User: The target is the iron-sulfur cluster assembly protein CyaY.

Target sequence: MKINESDFNHLVDATLEWVENYLDERDVDIDYETSAGILTLEFENGSKLIINRQAPVSQLWLAARSGGFHFDYDDEQKQWRWDKDGTTFCHILNQVCLEQGAFSSSDIDFCQE

Starting binder: SESLEERFRKVAKKMIKNIEDIEKFLKRLGFDDERVKKILEKLVKDPDGMTETEMVFAISIYRMYEILKNQ

Structure prediction before any mutation:
Amino acid sequence: MKINESDFNHLVDATLEWVENYLDERDVDIDYETSAGILTLEFENGSKLIINRQAPVSQLWLAARSGGFHFDYDDEQKQWRWDKDGTTFCHILNQVCLEQGAFSSSDIDFCQE
Amino acid sequence: SESLEERFRKVAKKMIKNIEDIEKFLKRLGFDDERVKKILEKLVKDPDGMTETEMVFAISIYRMYEILKNQ
């Protein structure tokens, strides 16, 4: 599914802001920084993950210790979905944060709205 | 205060010098699809012909590589 570049950038900006706001509202030991449109999360153990955009391929990218994930936007359901199997961005983000930060699902659930 | 072209020019020099390492990094993460490969090829062969979107792409790739290359 293709979206124009302006809408793509707007969706990415909203997604990064949503992650930042979620972390601000939680008492978890994850630091974050956004620089040049890249959101970096740093865990207490010093490990990092990044959430980035790749406009030439219209994708949101997540690069974590365990590997990288490319997300296409599902305009029908208004969600970013992993291009391998359709798993949503919030589920993948949960998985990598729990693994890298050794959190439990009671501490972090980006899918809970 | 640094313009996009100034940032790109600095990044492009570093990316070209490290292009093989960057390509291995992208392959390890599964980010080496054909469009990405073609943009990196253009960076190496014709950096002056890159669009602003491509410059932003190059800068973002290099920053990701820099942050994660030793992790």

Advisor: All structures and binding effects described here are computed rather than measured.

User: What happens with Glu20 to Asn, Leu29 to Ile and Lys45 to Asn in the binder?

Advisor: The predicted effect is negative, so the starting design stays. Binder positions 20 and 45 make no steady target contact, and Ile29 keeps leucine's packing against target Gly67 and backbone hydrogen bond to Gly68. Binder Arg63 loses target Ala36, but the contacts offer no clear cause.

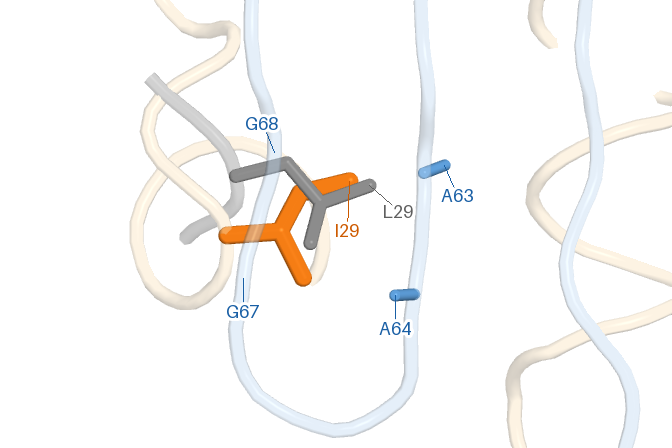
Leu29 to Ile near target Gly67 and Gly68, with the old side chain gray, the new one orange and target residues blue. Throughout, dashed lines are the polar contacts of just the one model drawn; the discussion ignores those that don't recur across predictions.

User: What about Phe57 to Trp, in helix 3?

Advisor: It is predicted to be neutral and is not kept. The larger ring stays against target Pro56 and trades Gln54 for Val57, apparently an even exchange.

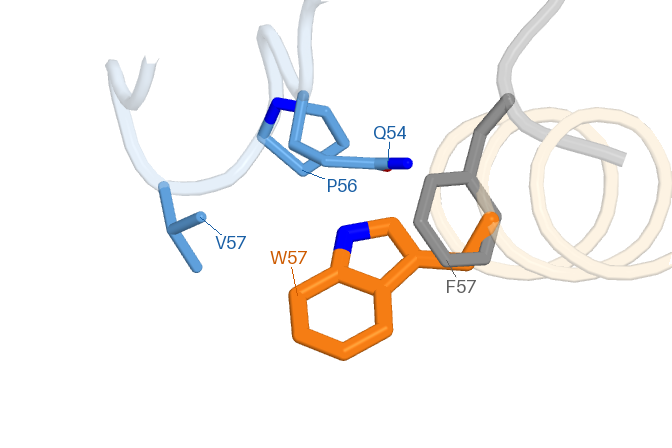
Phe57 to Trp beside target Gln54, Pro56 and Val57.

User: And Phe31 to Leu, in the loop after helix 1?

Advisor: This ranks about the same, so Phe31 stays. Leucine keeps target Gly68 and His70 but gives up Trp61, Ala63 and Phe69, suggesting that the ring's broader reach adds little.

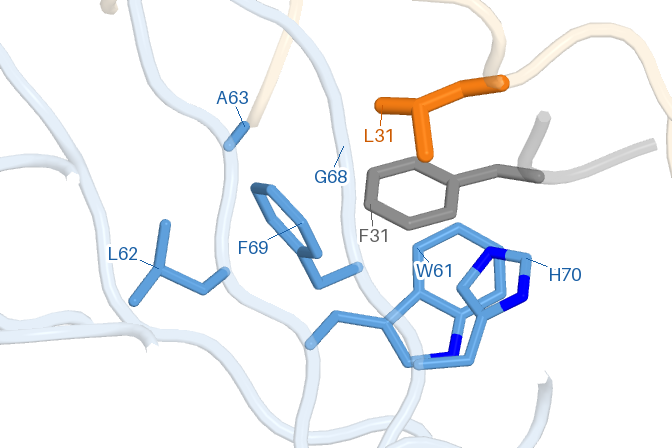
Phe31 to Leu among target Trp61, Gly68, Phe69 and His70.

User: How do Phe31 to Met, Val36 to Glu and Ser60 to Asn fare together?

Advisor: They are predicted to boost binding, giving the best design so far. In helix 2, Glu36 retains valine's contact with target Trp61 and adds a hydrogen bond to His70. In helix 3, Asn60 replaces a backbone hydrogen bond to target Asn52 with bonds to Gln54 and the Arg53 backbone. Met31 has a smaller footprint, on target Trp61 and Gly68. The new polar contacts may explain the gain, though no change is isolated.

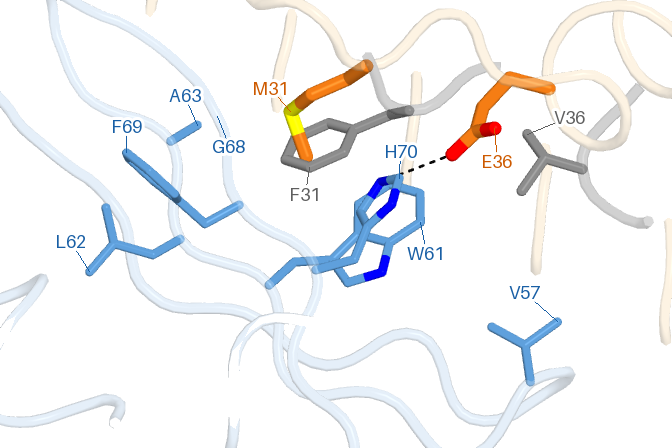
Phe31 to Met and Val36 to Glu near target Trp61, Gly68 and His70.

User: What follows from Asp33 to Glu, Arg63 to Lys and Gln71 to Lys?

Advisor: The set ranks worse and is dropped. The lysines still touch target Ile38 and Lys48, but lose the hydrogen bonds their predecessors make to the target backbone at Ala36 and Lys48. Binder Glu36 also loses its bond to target His70, while Glu33 remains near the like-charged target Asp83. The missing bonds are a plausible cost.

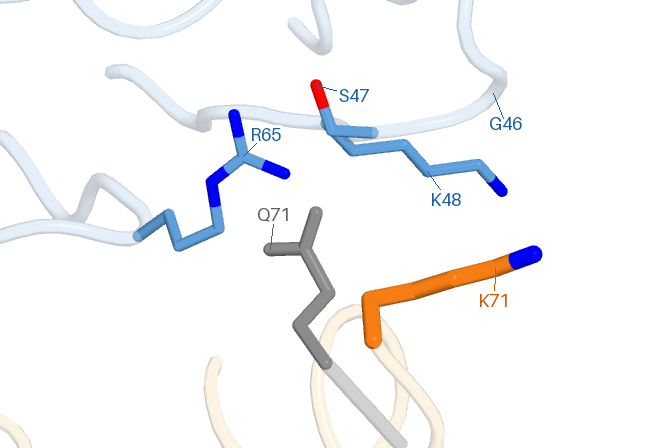
Gln71 to Lys beside target Ser47 and Lys48.

User: How about Leu29 to Ile with Thr53 to Lys?

Advisor: The pair is predicted to be beneficial and carries forward. Ile29 in helix 1 holds target Gly67 and Gly68 as before, and Lys53 in helix 3 rests on target Pro56 as threonine does. Binder Met31 gains target Phe69, but such similar contacts leave the improvement largely unexplained.

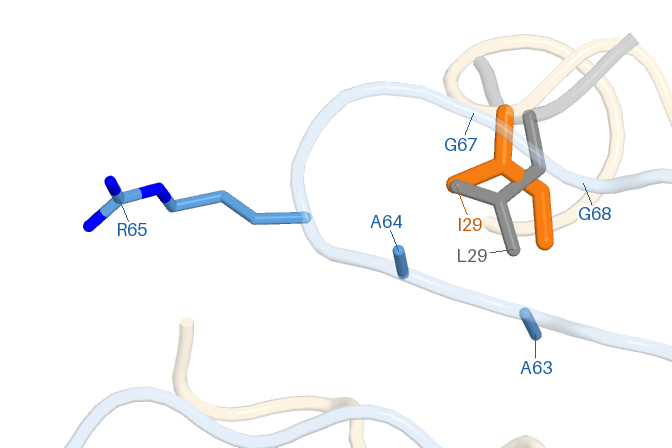
Leu29 to Ile near target Arg65, Gly67 and Gly68.

User: What do Lys53 to Ile, Ile67 to Phe and Leu68 to Ile do?

Advisor: They are predicted to be strongly deleterious and are discarded. The variant cannot be placed reliably on the target. In the best design so far, Ile67 and Leu68 in helix 3 together cover target Ile38, Lys48, Ile50 and Ala63. A bulky ring and altered branching might fit these strands poorly, though the change at binder position 53 could also contribute.

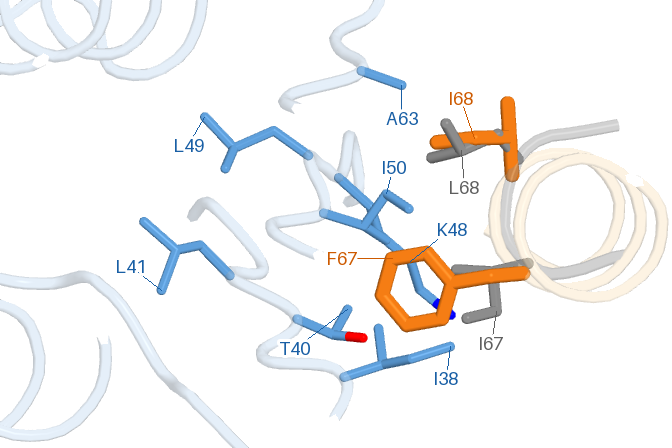
Ile67 to Phe and Leu68 to Ile, overlaid on the earlier design's pose, near target Ile38, Lys48 and Ile50.

User: And Phe57 to Tyr alone?

Advisor: It is predicted to stabilize the complex and joins the best design so far. Tyrosine keeps the backbone hydrogen bond to target Gln54 and packing against Gln54, Val57 and Trp61, while leaving Pro56. Binder Asn60 gains a bond to target Asn52, and binder Ile61 reaches target Trp61, although the loop and helix 2 shed some contacts. The added hydroxyl has no evident partner, so the benefit may come from how helix 3 settles.

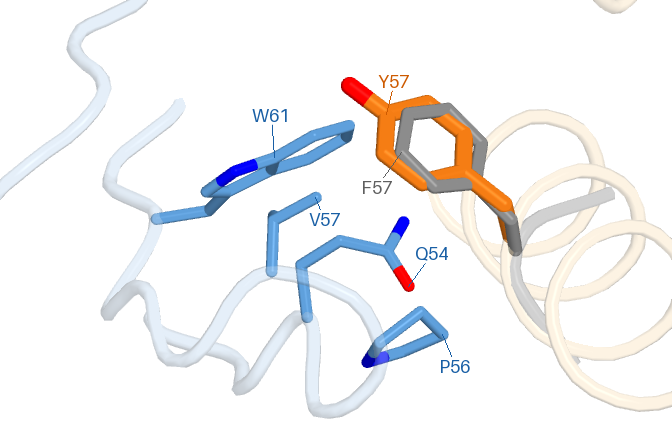
Phe57 to Tyr among target Gln54, Pro56, Val57 and Trp61.

User: What does Gly30 to Tyr do in the loop?

Advisor: It ranks far worse, so glycine stays. Glycine only grazes the target, whereas tyrosine lies against target Ala63, Ala64 and Arg65. It also takes over the backbone bond to target Gly68, and binder Ile29 loses both that bond and its packing. The added bulk seems to displace a useful arrangement.

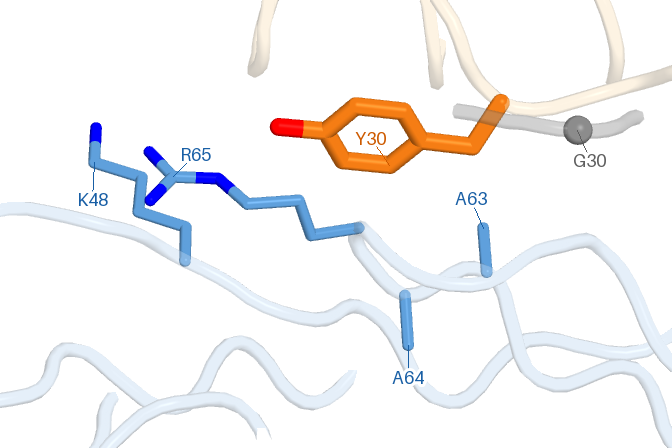
Gly30 to Tyr near target Ala63, Ala64 and Arg65, with the old binder overlaid on the new pose.

User: How does Arg63 to Gln compare?

Advisor: The predicted effect is neutral, and the change is not adopted. Glutamine maintains this helix 3 contact with target Ile38 but loses the bond to the target's Ala36 backbone. Neither that bond nor the positive charge appears essential.

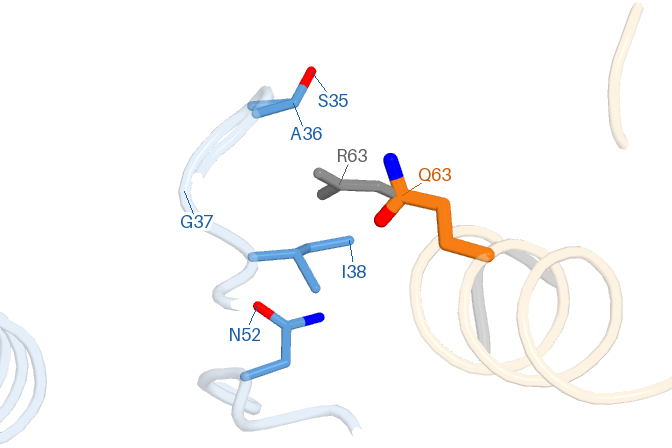
Arg63 to Gln beside target Ala36 and Ile38.

User: What about a round with Arg28 to Lys, Ile29 to Arg and Val56 to Met?

Advisor: It is predicted to diminish binding and is set aside. Lys28 loses arginine's hydrogen bond to the target backbone at Arg65, Arg29 adds one at target Ala64, and Met56 stays on target Pro56. Binder Met31, Asp33 and Glu36 all let go of target His70, which may outweigh the new bond.

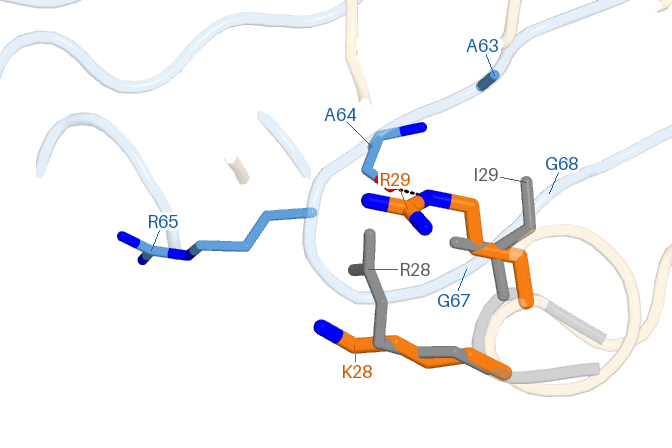
Ile29 to Arg and Arg28 to Lys near target Ala64, Arg65 and Gly67.

User: And Ile29 to Thr, Lys53 to Ser and Asn60 to Ser?

Advisor: The predicted effect is strongly negative, and none is kept. No dependable binding arrangement emerges, so the new contacts are unknown. Shrinking all three side chains could weaken packing at target Gly67 and Pro56 along with the hydrogen bonds around target Gln54.

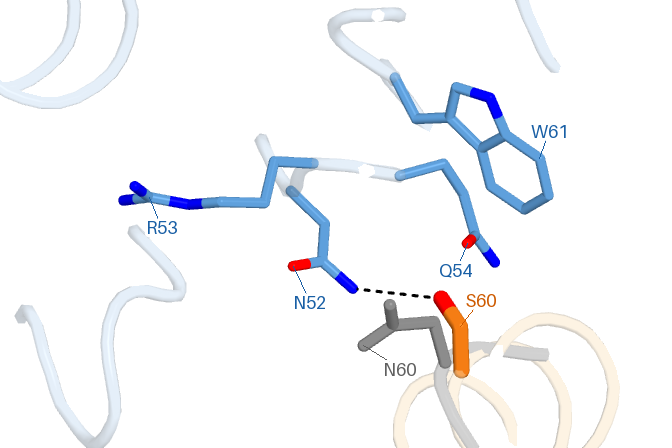
Asn60 to Ser near target Asn52, Arg53 and Gln54.

User: What comes of Met31 to Arg, Tyr57 to Ile and Ile67 to Val?

Advisor: This set ranks far worse and is dropped, with its position on the target uncertain. Binder Met31 and Tyr57 normally share target Trp61, and binder Ile67 covers target Ile38 and Ile50. Adding charge, removing a ring or shortening a side chain could each disturb that nonpolar packing.

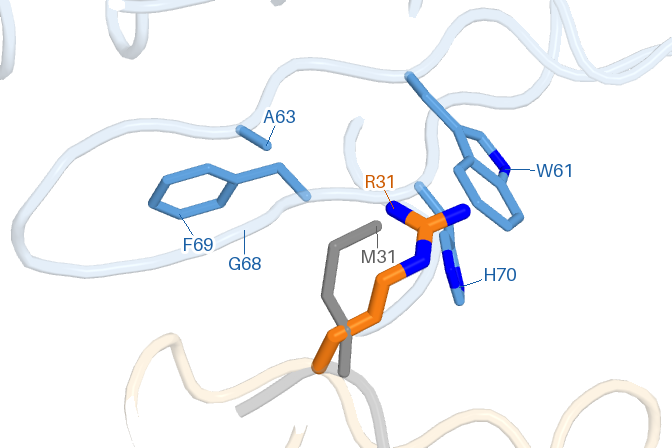
Met31 to Arg, overlaid on the earlier design's pose, near target Trp61, Gly68 and His70.

User: What if the only change is Met31 to Phe?

Advisor: The reversal is predicted to destabilize the complex, so methionine stays. Phenylalanine keeps target Trp61, Gly68 and His70 and adds Phe69, but binder Asp33 and Asn60 lose their bonds to target His70 and Asn52, respectively. Flexible methionine may accommodate those polar contacts more easily.

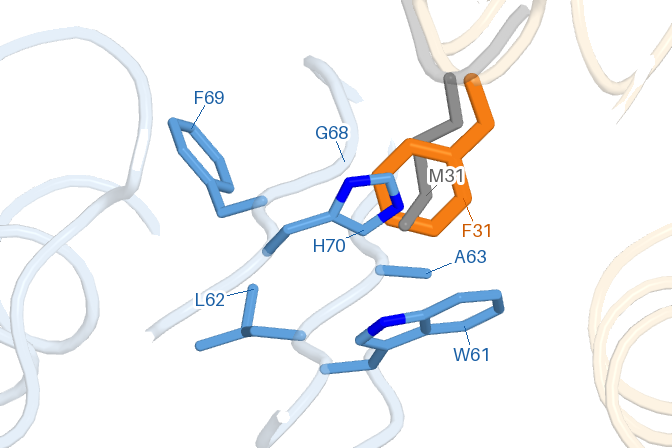
Met31 to Phe among target Trp61, Gly68, Phe69 and His70.

User: How does Asp33 to His fare in the same loop?

Advisor: It is predicted to diminish binding sharply and is rejected. Histidine removes a negative charge near target Asp83, but merely rests against target His70, where aspartate forms a hydrogen bond. Binder Glu36 loses its bond to that histidine too. These bonds may matter more than relieving the repulsion.

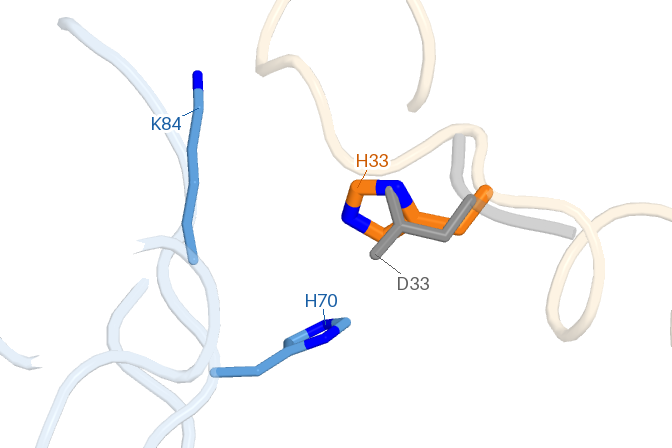
Asp33 to His beside target His70 and Lys84.

User: And Tyr57 to His?

Advisor: The predicted effect is large and negative, so tyrosine remains. Histidine still touches target Gln54 and Trp61, but loses target Val57 and the backbone bond to Gln54. Its smaller, more polar ring probably fills this site less well than the larger aromatics.

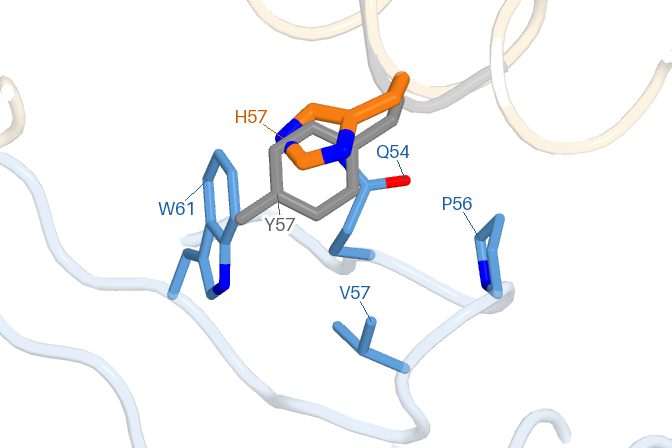
Tyr57 to His among target Gln54, Val57 and Trp61.

User: What does Asn60 to Ser do by itself?

Advisor: It ranks far worse, and asparagine is retained. Serine still hydrogen bonds to target Asn52 and Gln54, but no longer reaches the Arg53 backbone or packs against Gln54. Binder Tyr57 also loses its backbone bond. The longer amide seems to tie this region together, and its loss could account for much of the earlier round with two serines.

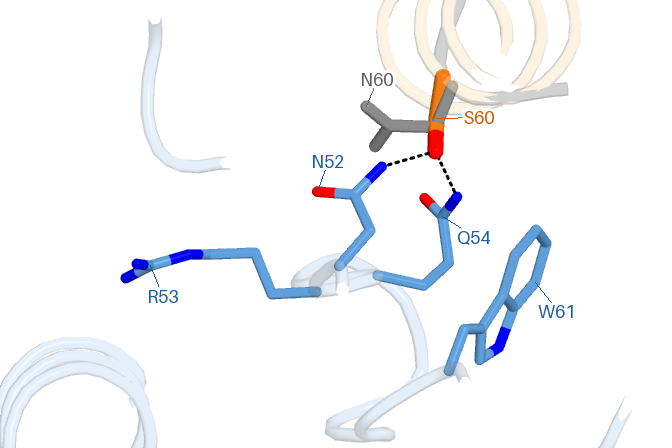
Asn60 to Ser beside target Asn52, Arg53, Gln54 and Trp61.

User: What about Arg63 to Tyr?

Advisor: The predicted effect is positive, making this the best design so far. Tyrosine gives up the bond to the target's Ala36 backbone and stays on target Ile38. Glutamine does likewise without benefit, so a broad ring may simply cover that nonpolar side chain better.

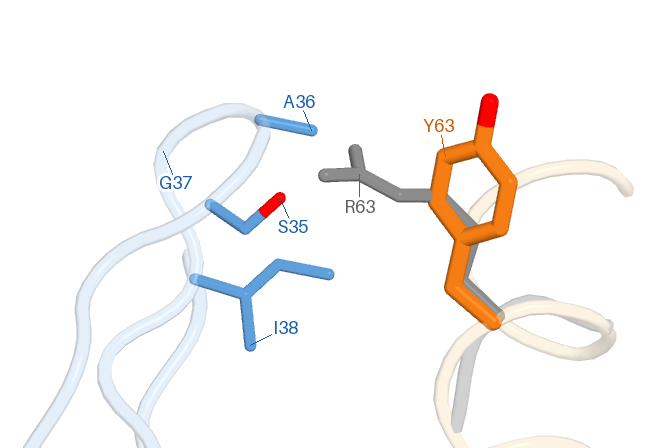
Arg63 to Tyr beside target Ala36 and Ile38.

User: And Ile29 to Val with Leu68 to Tyr?

Advisor: The pair is predicted to be highly deleterious and is not kept. Val29 preserves the backbone bond to target Gly68 but loses Gly67. Tyr68 only brushes target Ile50, whereas leucine nestles among target Lys48, Ile50 and Ala63. One side chain may be too short and the other too bulky, but their effects cannot be separated.

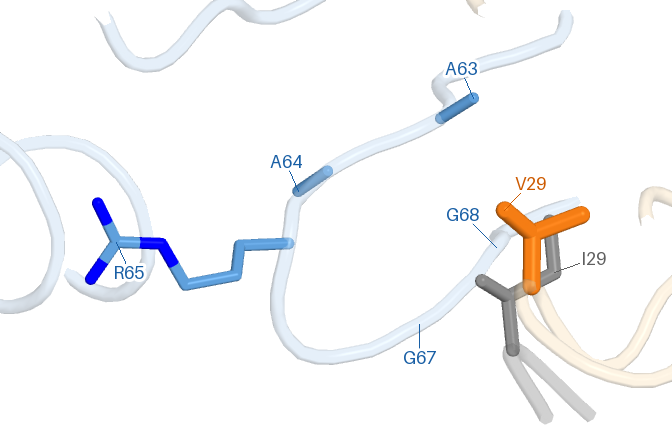
Ile29 to Val near target Gly67 and Gly68.

User: Which design is best overall, and what does this target want from a binder?

Advisor: The best design is: SESLEERFRKVAKKMIKNIEDIEKFLKRIGMDDEREKKILEKLVKDPDGMTEKEMVYAINIYYMYEILKNQ

It carries Leu29 to Ile, Phe31 to Met, Val36 to Glu, Thr53 to Lys, Phe57 to Tyr, Ser60 to Asn and Arg63 to Tyr. It ranks far better than the start, and its interface is predicted with confidence.

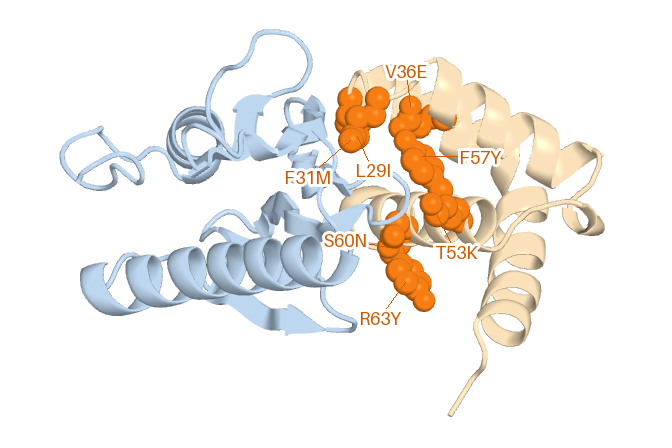
The final complex, with the target pale blue, the binder pale orange and side chains that differ from the start as orange spheres.

The predictions favor a helix 3 that combines hydrogen bonding with nonpolar packing across the target's strands. Single changes support Tyr57 against target Val57 and Trp61, the Asn60 amide bonded to target Asn52, Arg53 and Gln54, and Tyr63 on target Ile38. Binder Met64, Ile67 and Leu68 cover the patch around target Ile50, although their individual contributions are untested.

Around the loop, the predictions favor Ile29 against target Gly67 and Gly68, a small Gly30, a flexible Met31 on target Trp61, and acidic Asp33 and Glu36 near target His70.

In the binder, they argue against tyrosine at 30, histidine at 33 or 57, and serine at 60. Rings at 67 and 68 also look risky, though that evidence comes only from combined changes. Extra contacts seem to offer little when they displace the hydrogen bonds already in place.